# Redesigning an antibody Fv against a Bacillales NUDIX domain-containing protein

Target: MRDRAGVILVENNHVALIKRIRNDSVYYVFPGGGIDEGEDPKTAAKREAFEELGVTVNISECVSKVEFNGTQYFFLAEIFDGTFGTGQGEEYTGVNSDRGTYLPTWIDIENLSNLDVKPREVAIKVQSIFNNSTDYFFRE

Starting Fv, with VH and VL each numbered sequentially: VH: EVQLVQSGAEVKKPGESLKISCKGSGYSFTIYFISWVRQMPGKGLEWMGFIYPSSSYTNYAPSFQGQVTISADKSISTAYLQWSSLKASDTAMYYCARIVLSDYGFYLDSWGQGTLVTVSS VL: DIQMTQSPSSLSASVGDRVTITCRASQSIYNYLAWYQQKPGKAPKLLIYAASTLQSGVPSRFSGSGSGTDFTLTISSLQPEDFATYYCQQMYSSRLTFGQGTKVEIK

None of these binders has been made or assayed, so every structure and binding effect is a prediction.

## CDR-H3 and the neighbouring loops

The VH Y32->H + VH D103->G + VL Y30->F mutant is predicted to engage the target far less strongly than the starting Fv, our first template. In the template, VH Y32 hydrogen-bonds to target E61, and VH D103 shares a backbone hydrogen bond with target C62. Histidine may fall short of E61 and glycine may loosen CDR-H3, but the mutant cannot be placed reliably enough to tell.

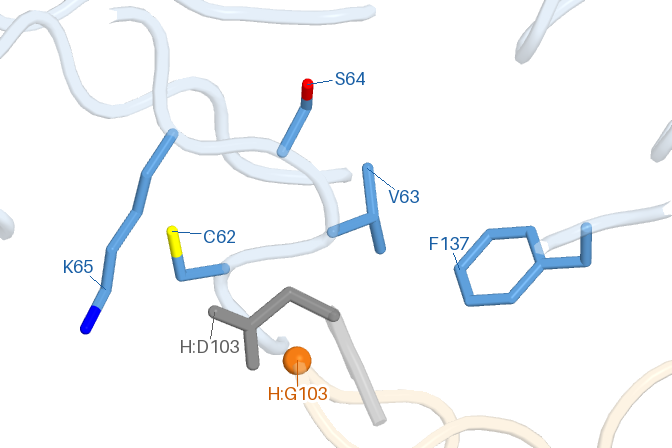
VH D103->G is overlaid on the template's pose near target C62 and K65, with the old side chain gray, the new one orange and target residues blue. Each close-up shows one of several predicted models, with close polar atoms joined by dashes; some don't hold up in repeat predictions, and the text doesn't count them.

For VH F50->Y + VH D103->S + VL Y30->F, modelled engagement with the target fades sharply. VH F50 has no stable contact to lose, and VL Y30 only grazes target F138. The binding geometry is again uncertain. Both mutants so far remove the acid at VH 103 and the hydroxyl at VL 30, so either loss could be involved.

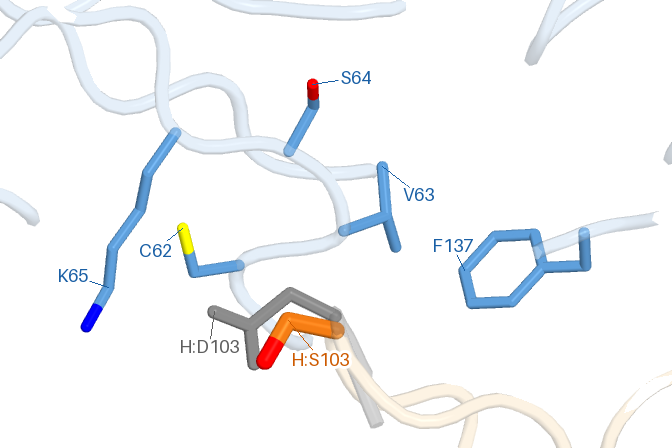
VH D103->S is overlaid on the template's pose beside target C62 through K65.

The short version for VH L101->I + VH D103->E: better predicted binding. Isoleucine keeps leucine's hydrophobic contacts with target V63 and I129 and adds F138. Glutamate gives up the backbone bond to target C62 but forms a salt bridge with K65, plausibly because it reaches one carbon farther than aspartate. VH Y52 also gains a contact with target L76. This mutant becomes the template.

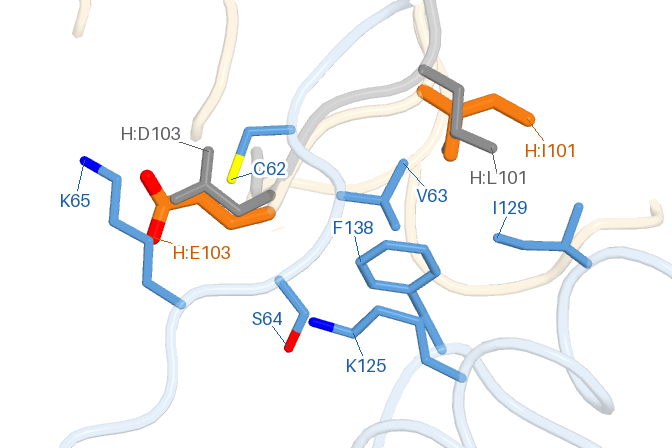
VH L101->I + VH D103->E is shown with target V63, K65, I129 and F138.

## CDR-H2 and CDR-L3

If VH Y52->L + VL Y92->F is introduced, binding is expected to weaken. The smaller leucine still meets target F130 but loses L76, and nearby VH S54 loses its hydrogen bond to target E78. Phenylalanine at VL 92 stays against target F137 but, lacking a hydroxyl, cannot reproduce tyrosine's hydrogen bond to the R139 backbone.

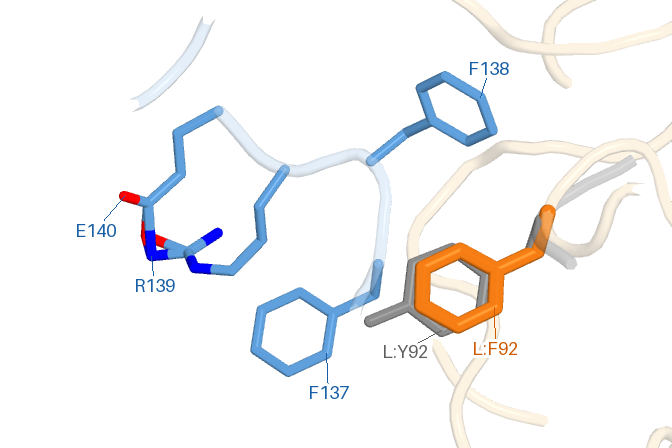
VL Y92->F is shown beside target F137, F138 and R139.

After VH F50->L + VL Y92->V, the modelled binder holds the target more loosely than the template does. VH 50 gives up only a glancing contact with target I129. Valine at VL 92 finds target Y136 and F138 but loses R139, and neighbouring contacts shift toward F137. Both replacements of VL Y92 lose the bond to R139, which suggests that it matters, though neither is tested alone.

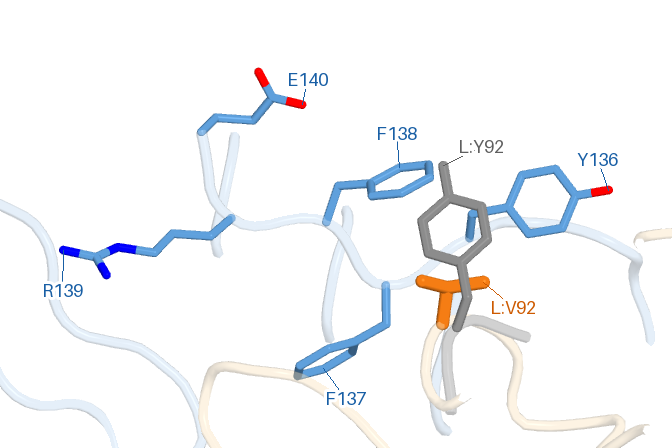
VL Y92->V is shown along target Y136 through E140.

## The heavy-chain loops and their surroundings

With VH I31->V + VH F33->P, the binder appears in the model to bind much less tightly. Valine keeps the backbone hydrogen bond to target S60 but no longer covers N58 and I59. Proline removes the aromatic ring that rests on target I129 and F130. Leaving that hydrophobic helix surface less covered is a plausible cost, and proline may also distort the loop.

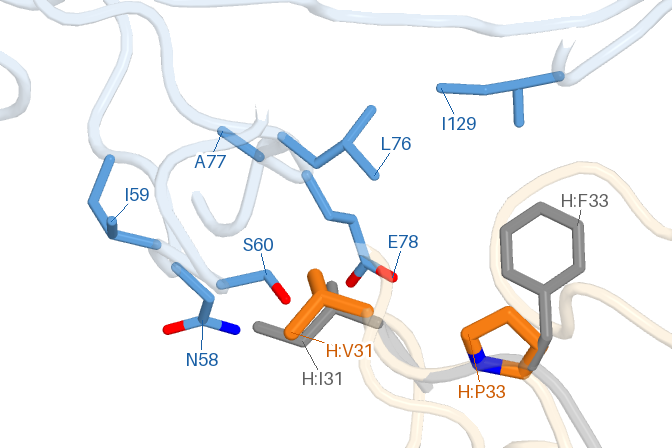
VH I31->V + VH F33->P is shown with target N58, I59, S60, E78 and I129.

The VH Y52->W + VH S54->V + VH S102->A mutant is computed to engage the target far less strongly than the template. Tryptophan keeps target L76 and F130 and adds V10, while VH A102 gains a backbone hydrogen bond to target K125. Valine, however, puts a nonpolar group against target E78, where serine offered a hydrogen bond. The VH I31 bond to target S60 and the VH E103 salt bridge also disappear, so the polar losses may outweigh the added packing.

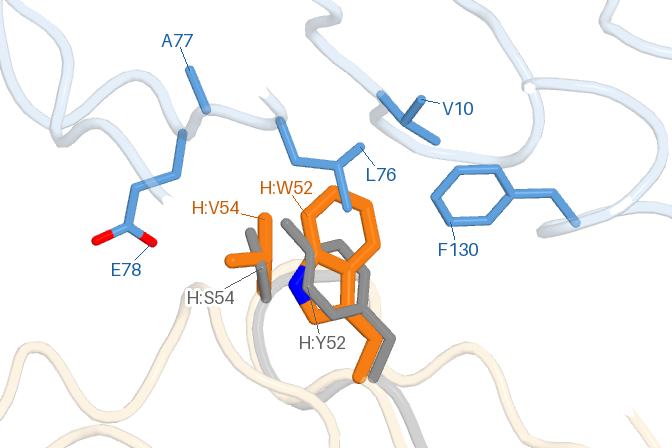
VH Y52->W + VH S54->V is shown with target V10, L76, E78 and F130.

The VH I101->Y + VH G105->A mutant's predicted engagement drops steeply. Tyrosine still touches target V63 and I129 but loses F138, as does alanine, and VH F106 leaves target I129. Extra bulk may disturb the fit of CDR-H3, although these modest contact changes do not fully explain so large a drop.

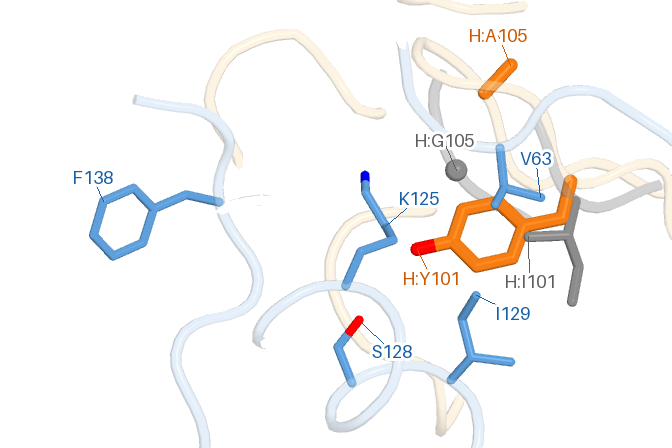
VH I101->Y + VH G105->A is shown with target V63, I129 and F138.

For VH T58->V + VL S93->G, the prediction is worse binding. VH 58 only brushes target N132 before and after. Glycine loses most of serine's contact with target F137 and may make CDR-L3 more flexible. Farther away, VH Y52 loses target L76 and VH F106 loses I129, so peripheral substitutions may affect the central packing.

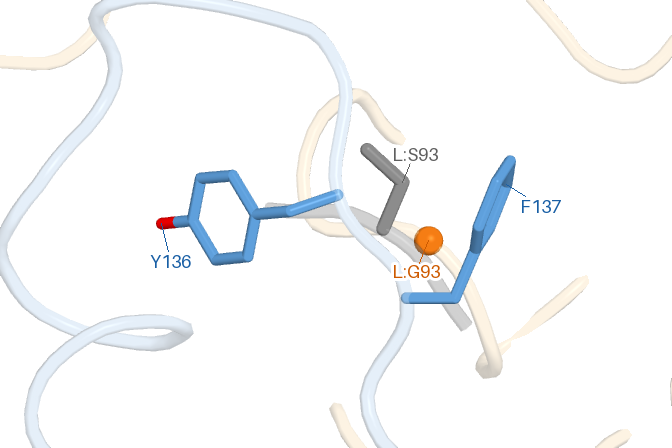
VL S93->G is shown beside target Y136 and F137.

Introducing VH I31->H + VH Y52->D is expected to weaken binding greatly. In the template, VH I31 lies across target N58, I59, S60 and E78, while VH Y52 covers target L76 and F130. The mutant has no dependable placement. Aspartate is probably a poor match for those hydrophobic residues, especially with acidic target E78 close by.

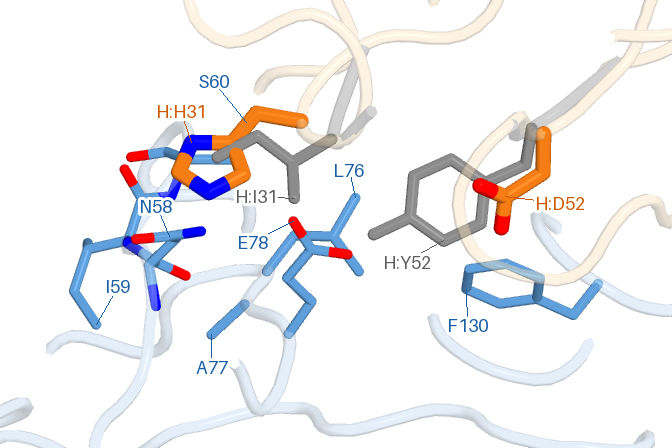
VH I31->H + VH Y52->D is overlaid on the template's pose near target S60, L76, E78 and F130.

## CDR-H3 and CDR-L1

After VH E103->D + VL Y32->I, the predicted hold on the target is looser than the template's. Aspartate keeps the negative charge but only skims target K65, and the salt bridge is gone, supporting the idea that length matters here. Isoleucine loses tyrosine's contacts with target F138 and R139 and makes no lasting new ones.

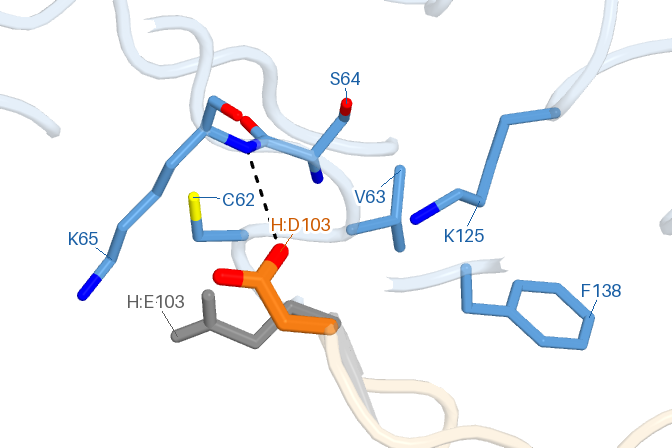
VH E103->D is shown near target C62, V63 and K65.

With VH E103->V + VH G105->I + VL Y32->V, modelled binding appears far less tight. No trustworthy complex emerges, so any explanation is tentative. Valine at VH 103 cannot pair with target K65, isoleucine may crowd a position where glycine fits, and VL 32 loses the ring that meets target F138 and R139.

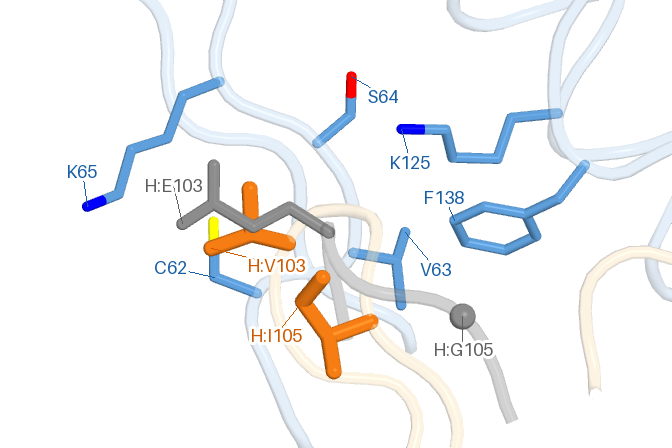
VH E103->V + VH G105->I is overlaid on the template's pose near target K65, K125 and F138.

The VH S28->T + VL Y32->E mutant is predicted to engage the target more strongly than the template. Threonine adds a contact with target N58 that serine lacks. Glutamate trades tyrosine's packing for a salt bridge with target R139, which isoleucine and valine cannot offer. VH S102 and VL Y92 gain backbone hydrogen bonds to target K125 and R139, respectively. These gains seem to outweigh several lost contacts with target F138, and the mutant becomes the template.

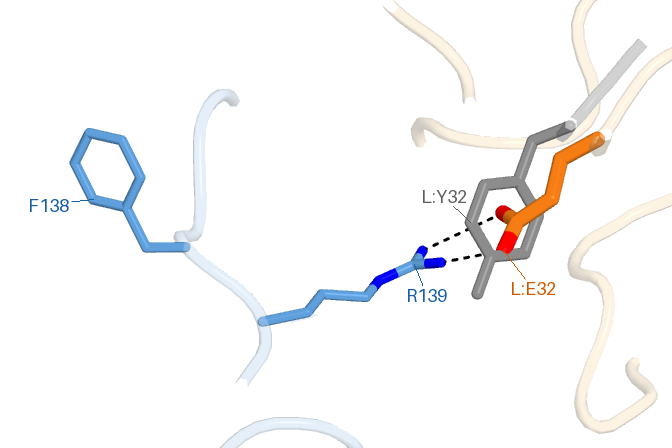
VL Y32->E is shown with target F138 and R139.

## Across the VH and VL loops

For VH Y52->G + VH Y57->F + VL S94->M, computed engagement falls away sharply. Glycine removes the ring over target L76 and F130, and phenylalanine lacks the hydroxyl with which VH Y57 bonds to the F130 backbone. VL S94 has only marginal contacts with target S128 and I129. How this mutant would sit is unclear, but a weakened CDR-H2 surface is a reasonable suspect.

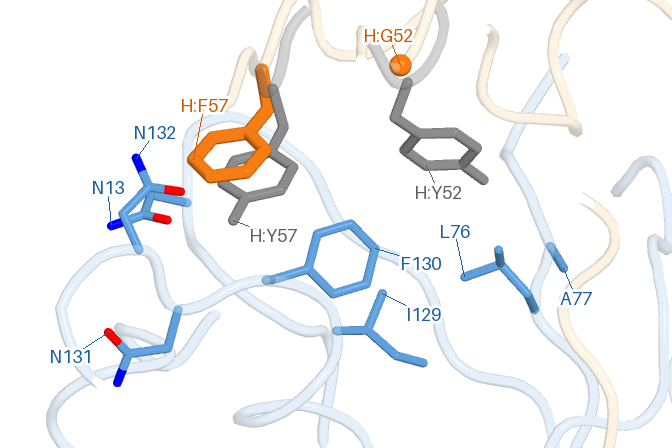
VH Y52->G + VH Y57->F is overlaid on the template's pose near target L76, F130 and N132.

In brief, VH T30->S + VH Y107->R + VL M91->Q is predicted to bind better than the template. Serine preserves threonine's hydrogen bond to target E78. Neither VH 107 nor VL 91 contacts the target consistently, before or after, so the contacts do not explain the gain. All three substitutions enter the template.

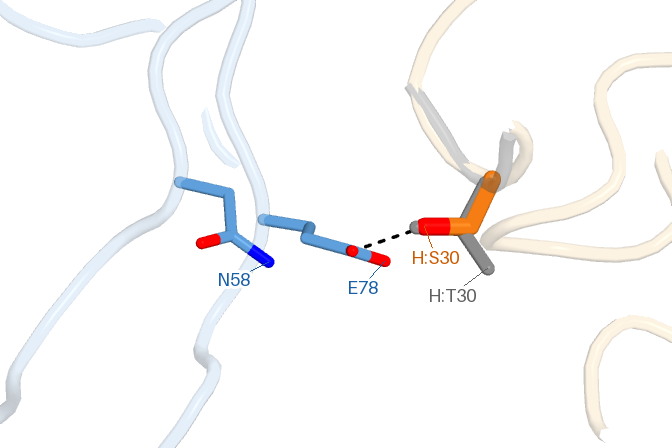
VH T30->S is shown beside target N58 and E78.

If VH F106->I + VL S93->Q is introduced, binding is predicted to weaken. Isoleucine meets target F137 and F138, whereas phenylalanine rests on I129, and glutamine picks up target Y136. Meanwhile, VH I101 loses target V63, VH Y52 loses L76 and VH S102 loses its bond to K125. The new contacts, including a salt bridge from VH K74 to target E78, apparently do not repay those losses.

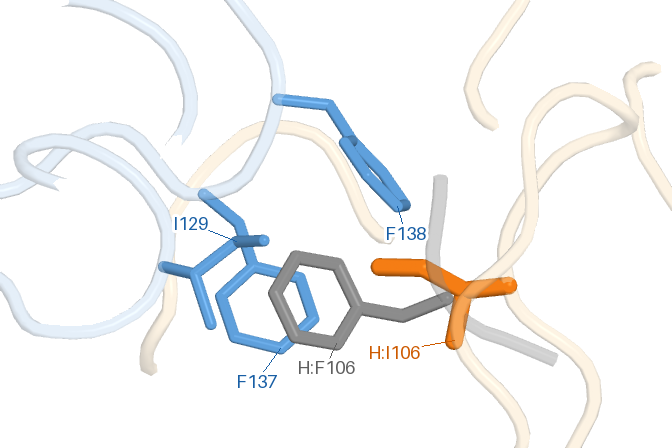
VH F106->I is shown with target I129, F137 and F138.

## The whole interface

The best design carries VH S28->T + T30->S + L101->I + D103->E + Y107->R and VL Y32->E + M91->Q. It is predicted to bind far better than the starting Fv, and its interface is modelled with confidence.

Final sequence: VH: EVQLVQSGAEVKKPGESLKISCKGSGYTFSIYFISWVRQMPGKGLEWMGFIYPSSSYTNYAPSFQGQVTISADKSISTAYLQWSSLKASDTAMYYCARIVISEYGFRLDSWGQGTLVTVSS VL: DIQMTQSPSSLSASVGDRVTITCRASQSIYNELAWYQQKPGKAPKLLIYAASTLQSGVPSRFSGSGSGTDFTLTISSLQPEDFATYYCQQQYSSRLTFGQGTKVEIK

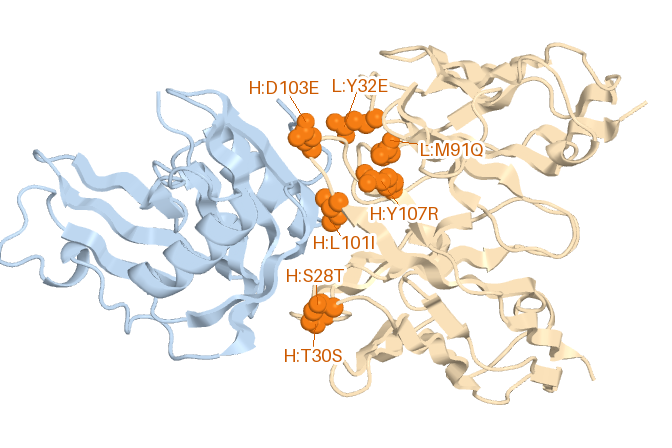
The final complex shows the target in pale blue and the binder in pale orange, with side chains that differ from the start as orange spheres.

The predictions favor a hydrophobic centre over target V63, L76, I129 and F130, supplied by aromatic rings at VH 33, 52, 57 and 106 and isoleucine at VH 101. Beside it, VH I31 covers target N58 through S60. Around that centre, they favor glutamates at VH 103 and VL 32 to pair with target K65 and R139. Small hydroxyl side chains at VH 30 and 54 suit target E78. Tyrosine at VH 32 suits target E61, VH Y57 and N59 bond to target N132, and VL Y92 stays against target R139.

The predictions disfavor mutants that shrink the central aromatics, add bulk at VH 101 and 105, shorten or neutralize VH E103, or put a nonpolar group at VH 54. Extra contact with target Y136 through F138 does not seem worth losing the central packing. Because every mutant combines substitutions, these preferences are inferred from groups of changes.